# Substitutions in a minibinder against MsrB

The target is peptide methionine sulfoxide reductase MsrB, an enzyme that repairs oxidized methionine. The binder, a 73-residue helical miniprotein, sits on a site formed by loops and strands.

Target sequence: MAYNKEEKIKSLNRMQYEVTQNNGTEPPFQNEYWDHKEEGLYVDIVSGKPLFTSKDKFDSQCGWPSFTKPIEEEVEEKLDTSHGMIRTEVRSRTADSHLGHVFNDGPGPNGLRYCINSAALRFVPKHKLKEEGYESYLHLFNK

Starting binder: DQFERDMERLKRDMEELKRKYPDPLGGIDVRSMSNEQFLRILESGYDYFLDLLEKKGYGRILRRAFAEYRRRR

This is the structural model for those sequences.
Amino acid sequence: MAYNKEEKIKSLNRMQYEVTQNNGTEPPFQNEYWDHKEEGLYVDIVSGKPLFTSKDKFDSQCGWPSFTKPIEEEVEEKLDTSHGMIRTEVRSRTADSHLGHVFNDGPGPNGLRYCINSAALRFVPKHKLKEEGYESYLHLFNK
Amino acid sequence: DQFERDMERLKRDMEELKRKYPDPLGGIDVRSMSNEQFLRILESGYDYFLDLLEKKGYGRILRRAFAEYRRRR
């Protein structure tokens, strides 16, 4: 299926649009994936590109889904000096969606916490990866 | 302890502000959070309340609290 950014953006709900297109942040503890635990992939809501796997997801107790690392180079970092803070924003490469921020207080060996808005993500359960065109990512869930 | 006094004031006054402004926490009392959890939530993306606190004159207290929080972790 051909990816059409403009058409996909038109289909976004208000929160998805505000987060991905206008750098908004959804409320903590009031978003789809903050406590989601099912095994699968989190893909960019706009482009469908894989961003994170459930294998790297952890409970940060901050009210947003949190990951220790992205899958590949689809997640980009930018300096963010807004709101009286100095933070590292993360965006998707293909769709240029605002995703959230990355911090140095993570629990894994790299020390990173990717704090991501659920509204920027769509979850694909492991058992649907093949039928949704993500068969090449099944290997991430072996072992 | 200045950090503890700062946090007590921030949490108390944020609970007051939640009565006048939209509360995305769904009624969760921020005073039930540890100081570290509260600051991490604000830093992670609670931008609406960061901006509100700055506009209401809590900027200096907030920056001092974050500086101490970062020093401790």

At the start, binder helix 2 makes most of the contacts, meeting nonpolar target residues such as P28, W64, M85 and F103 and the charged R87 and R113. All structures and binding effects here are computed, not measured.

## Step 1: P to L at position 24

Q: Binder loop residue P24 grazes target P27 and Q30. What does leucine do here?

A: Computed binding goes up, and L24 enters the running best. Leucine makes no lasting target contact, but binder Y46 now rests on target H83 and M85. Removing proline's backbone constraint may let the binder settle differently.

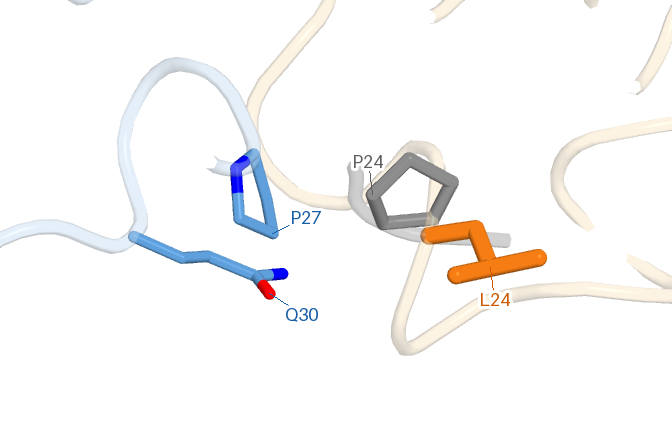
P (gray) to L (orange) at position 24, with target P27 and Q30 in blue. In every panel, a dashed line is a polar contact in that particular model; the description keeps to bonds found in a majority of the models.

## Step 2: F to D at position 49

Q: In binder helix 2, F49 only brushes target P28 and W64. How does aspartate compare?

A: Computed binding drops sharply, so F49 stays. Aspartate finds no stable partner, and binder Y46 leaves target H83 and M85. The ring probably helps hold the helix in place.

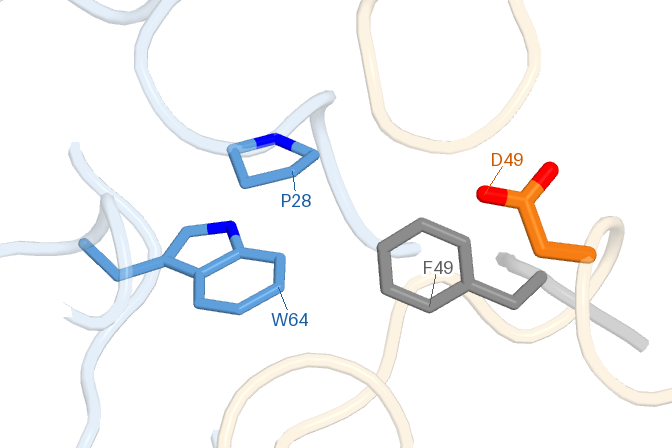
F to D at position 49, with target P28 and W64.

## Step 3: R to H at position 73

Q: The binder's terminal R73 lightly touches target D105. What follows from histidine?

A: Computed binding is essentially unchanged, and the running best keeps R73. Histidine loses the contact, which apparently matters little.

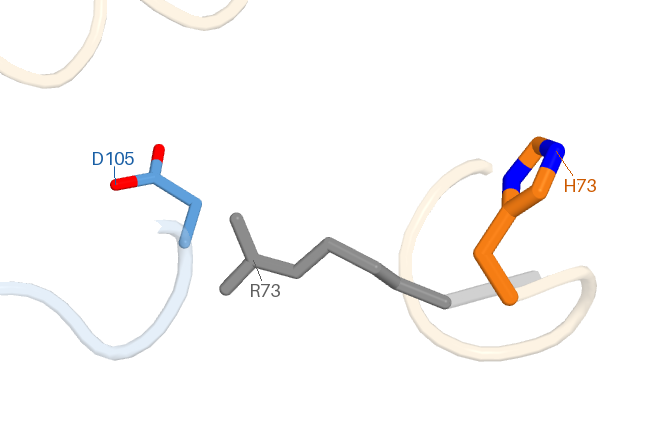
R to H at position 73, with target D105.

## Step 4: E to R at position 8

Q: E8, in binder helix 1, has no persistent target contact. What does reversing its charge do?

A: It raises computed binding, and R8 is carried forward. Arginine also stays off the target, although binder L25 gains contact with target F29. The contacts offer no clear explanation.

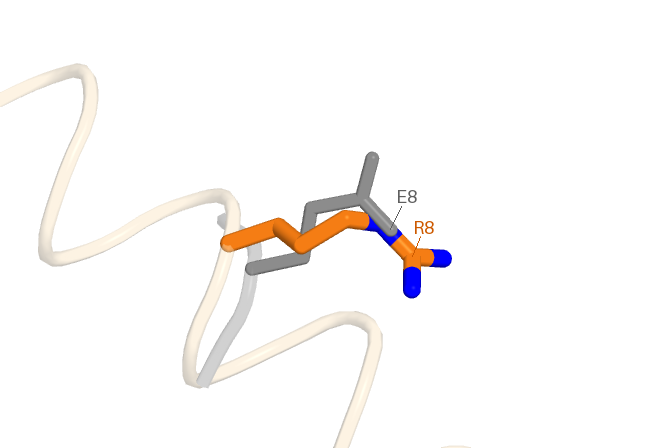
E to R at position 8, with no target residue close enough to draw.

## Step 5: G to K at position 27

Q: Binder loop residue G27 has no regular target partner. How does lysine fare?

A: Computed binding falls steeply, and G27 remains. Lysine lies against target Q30, but binder D23 loses its backbone hydrogen bond to that residue, and binder L25 and I28 leave target F29. The loop may need glycine's small size or flexibility.

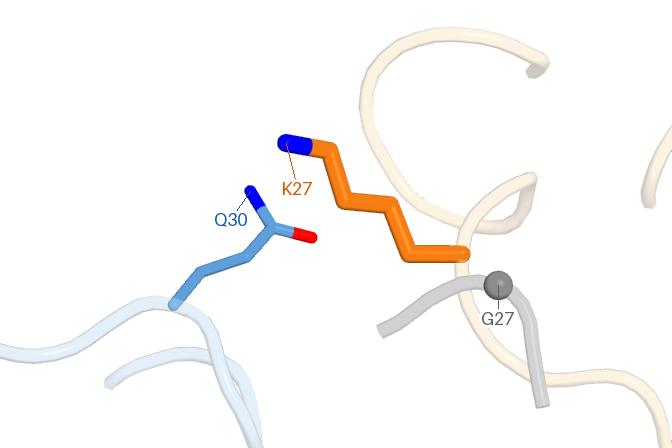
G to K at position 27, with target Q30.

## Step 6: F to L at position 66

Q: F66, in binder helix 3, rests against target M85. What happens with leucine?

A: A large drop in computed binding follows, and the substitution is discarded. Leucine only skims M85, suggesting that it lacks the reach for this nonpolar contact.

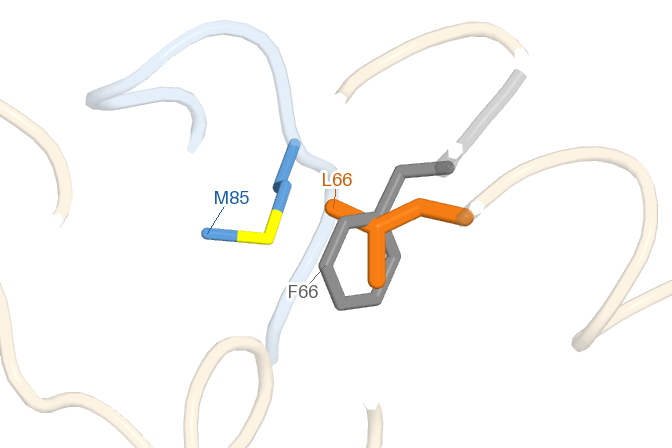
F to L at position 66, with target M85.

## Step 7: I to T at position 41, Y to F at 48, F to M at 66, R to Q at 70

Q: In binder helix 2, I41 contacts target F29 and C62, and Y48 covers target T25, P27 and P28. In helix 3, F66 rests on target M85, which R70 grazes. What do the four substitutions do together?

A: Computed binding goes up, and all four join the running best. T41 and Q70 hydrogen-bond to the target backbone at C62 and I86, respectively. F48 adds target E26 to its contacts, while M66 and Q70 both meet M85. Binder G26 and G27 gain backbone hydrogen bonds to target Q30. The added polar bonds may help, but no single substitution can be credited.

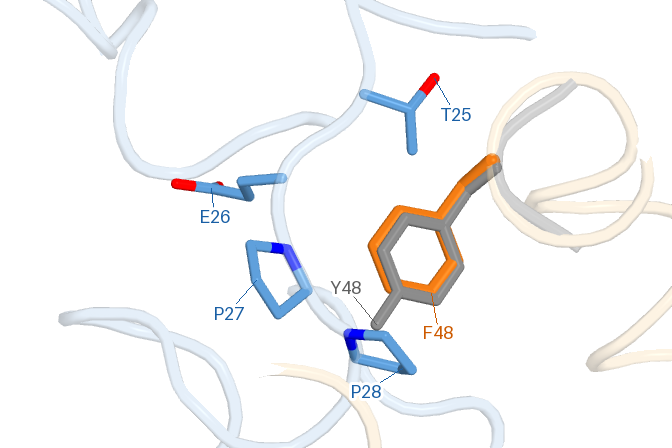
Y to F at position 48, with target T25, E26, P27 and P28.

## Step 8: G to V at position 45

Q: G45, in binder helix 2, brushes target T25, W64 and R87. What is valine's effect?

A: Computed binding goes far down, so glycine stays. Valine presses on T25 and W64, while binder S44 loses its backbone hydrogen bond to R87. The added bulk probably shifts a closely seated helix.

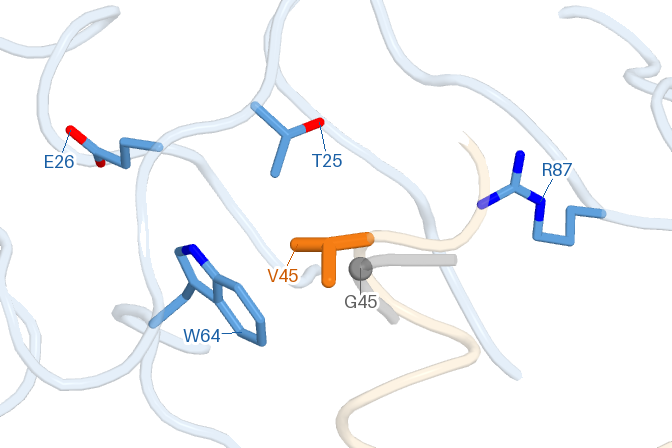
G to V at position 45, with target T25, E26, W64 and R87.

## Step 9: Q to N at position 37, T to M at 41, F to I at 48, L to Y at 50

Q: Along binder helix 2, Q37 and T41 hydrogen-bond to target Q61 and C62, F48 covers target T25 through P28, and L50 meets target H83. How does this combination fare?

A: It lowers computed binding greatly and is not kept. M41 reaches target P28 and W64, and Y50 bonds to the H83 backbone. However, the Q61 and C62 bonds vanish and I48 has no stable contact. Any of these losses could contribute.

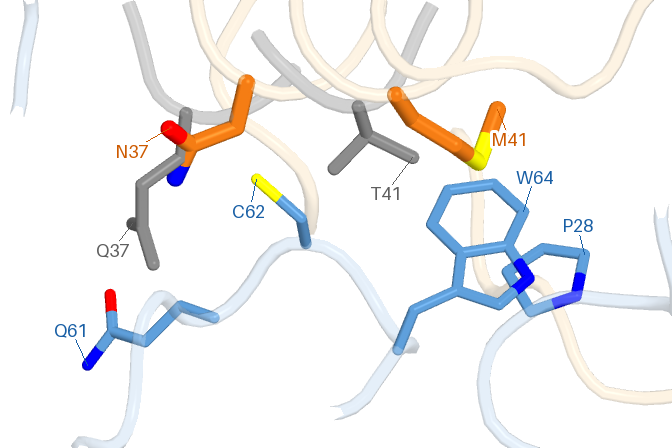
T to M at position 41 and Q to N at 37, with target P28, Q61, C62 and W64.

## Step 10: L to R at position 24, I to W at 28, T to Q at 41, S to Q at 44

Q: In the binder loop, L24 skims the target and I28 contacts target P28 and F29. Binder T41 bonds to target C62, and binder S44 meets target W64, R87, F103 and R113. What do larger residues do?

A: Computed binding declines steeply, leaving the running best as it is. R24 grazes target P27, and W28 loses F29. The glutamines keep hydrogen bonds to C62 and R113, but the backbone bond from position 44 to R87 disappears. Crowding is plausible, though no cause is isolated.

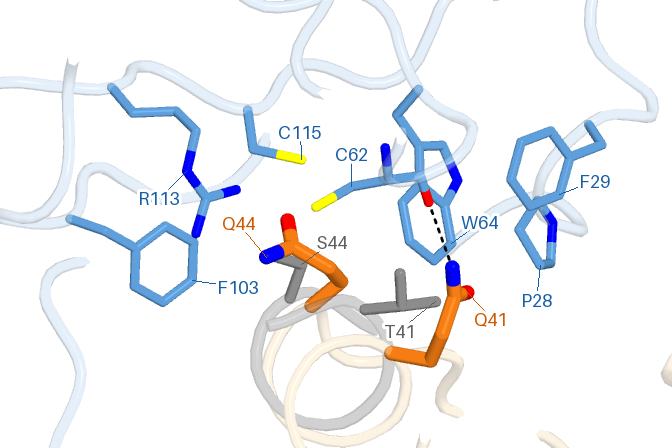
S to Q at position 44 and T to Q at 41, with target residues including C62, W64, F103 and R113.

## Step 11: L to S at position 24, G to P at 26, D to Q at 47, F to M at 48

Q: Binder L24 brushes target Q30, to which binder G26 hydrogen-bonds. In helix 2, D47 bonds to target T25 and forms a salt bridge with target R87, while F48 covers target T25 through P28. What results from replacing them?

A: Computed binding is much lower, and none is retained. S24 has no lasting contact, P26 and M48 meet only target P27, and Q47 rests on target H83. Proline lacks a backbone NH and glutamine lacks a charge, which may explain the lost Q30 bond and salt bridge.

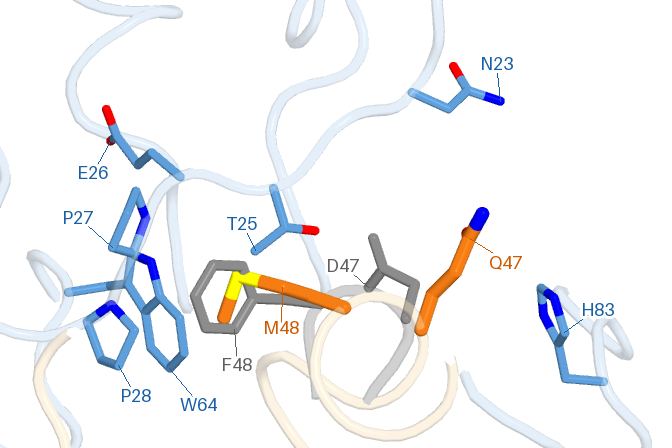
F to M at position 48 and D to Q at 47, with target residues including T25, P27, P28 and H83.

## Step 12: G to R at position 27, I to V at 28, F to Y at 48, Q to R at 70

Q: Binder G27 and Q70 hydrogen-bond to target Q30 and I86, while binder I28 and F48 together cover target T25 through F29. How does this set compare?

A: Computed binding goes down heavily, and the set is dropped. R27 keeps the Q30 bond, but binder D23 and G26 lose theirs. V28 holds only F29, Y48 holds only T25, and R70 loses I86. Since Y48 and R70 appear in earlier running bests, the loop substitutions are plausible suspects.

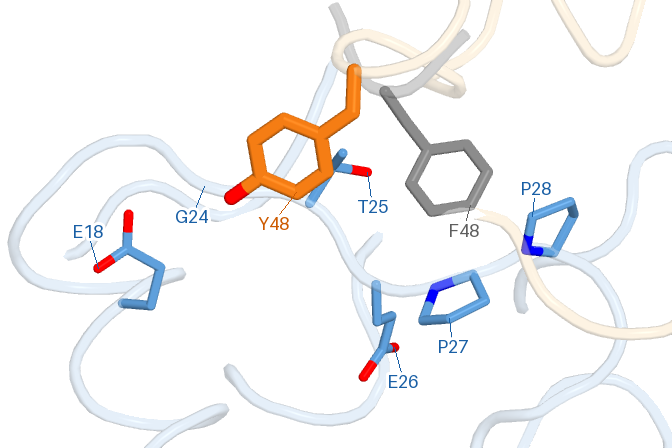
F to Y at position 48, with target E18 and G24 through P28.

## Step 13: D to G at position 23, I to L at 28, Q to S at 37, L to R at 50

Q: Binder D23 and Q37 hydrogen-bond to target Q30 and Q61. Binder I28 meets target P28 and F29, and binder L50 meets target H83. What is the combined effect?

A: Computed binding goes down, so the running best stands. R50 adds a hydrogen bond to H83, but G23 and S37 lose their bonds and L28 retains only F29. The losses seem to outweigh the gain.

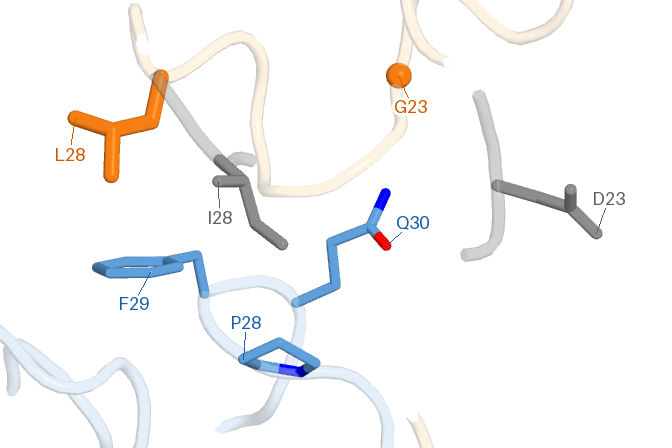
I to L at position 28 and D to G at 23, with target P28, F29 and Q30.

## Step 14: D to W at position 47

Q: Binder D47 pairs with target R87 and hydrogen-bonds to target T25. What does tryptophan bring?

A: Computed binding decreases, and D47 stays. Tryptophan spreads across target N23, D80, S82, H83, H98 and H101 and bonds to S82. That broad contact apparently cannot replace aspartate's salt bridge and hydrogen bond.

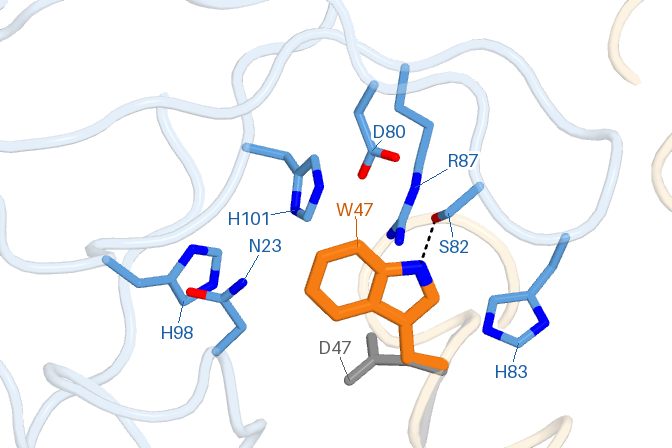
D to W at position 47, with target N23, D80, S82, H83, R87, H98 and H101.

## Step 15: G to K at position 27, Q to R at 37, F to L at 48, I to T at 61

Q: Binder G27 and Q37 bond to target Q30 and Q61, and binder F48 covers target T25 through P28. I61, in binder helix 3, has no regular target contact. Where do these substitutions lead?

A: Computed binding ends up far lower, and all are discarded. R37 bonds to the Q61 backbone and T61 stays off the target, while K27 loses the Q30 bond and L48 merely grazes T25. K27, damaging alone in step 5, probably contributes.

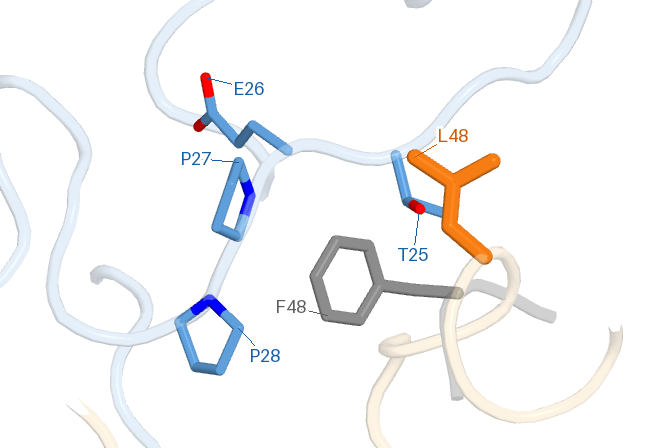
F to L at position 48, with target T25, E26, P27 and P28.

## Step 16: T to L at position 41

Q: Binder T41 sits against target C62 and hydrogen-bonds to its backbone. How does leucine do?

A: Computed binding falls a long way, so T41 remains. Leucine contacts target P28, C62 and W64 but lacks a hydroxyl for the bond, and the binder loop loses its backbone bonds to target Q30. Shape may matter too: threonine and the original isoleucine both branch near the backbone, unlike leucine, methionine and glutamine.

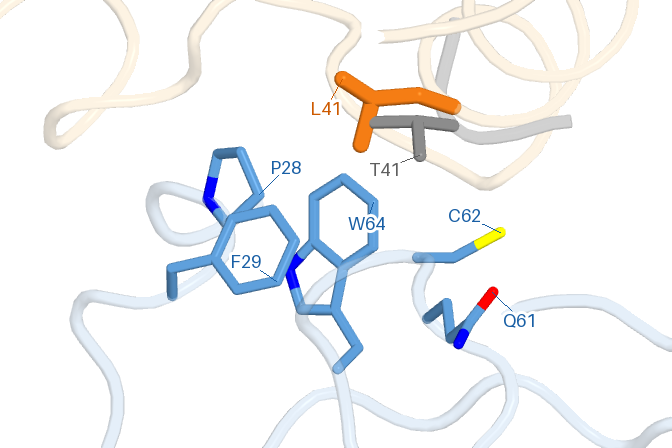
T to L at position 41, with target P28, F29, Q61, C62 and W64.

## The overall best and what MsrB favors

The best design comes from step 7. It carries L24, R8, T41, F48, M66 and Q70, and its computed binding is far above that of the start.

Final binder: DQFERDMRRLKRDMEELKRKYPDLLGGIDVRSMSNEQFLRTLESGYDFFLDLLEKKGYGRILRRAMAEYQRRR

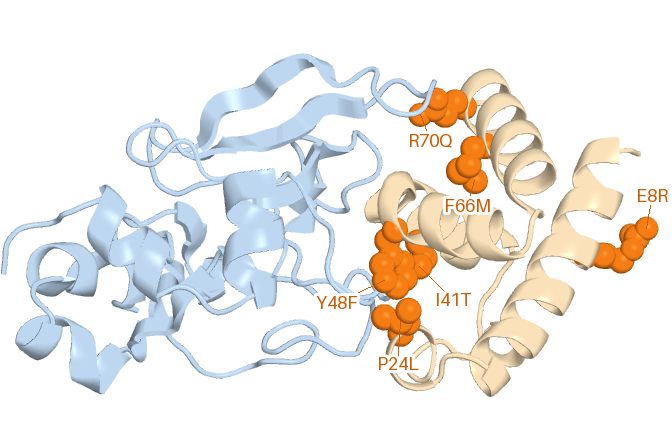
The final complex, with the target pale blue, the binder pale orange and side chains that differ from the start as orange spheres.

The predictions favor a closely seated helix 2, with threonine at 41 bonding to target C62, glycine at 45, and aspartate at 47 pairing with target R87. Combined substitutions suggest, less firmly, glutamine at 37 for target Q61, a small serine at 44 beside target W64 and F103, and phenylalanine at 48 across target T25 through P28.

On the flanks, they favor a loop whose glycines at 26 and 27 offer backbone bonds to target Q30, and phenylalanine or methionine at 66 to reach target M85. They disfavor added bulk at binder positions 27, 45 and 47, leucine at 41 or 66, and aspartate in place of F49, even though that ring hardly meets the target.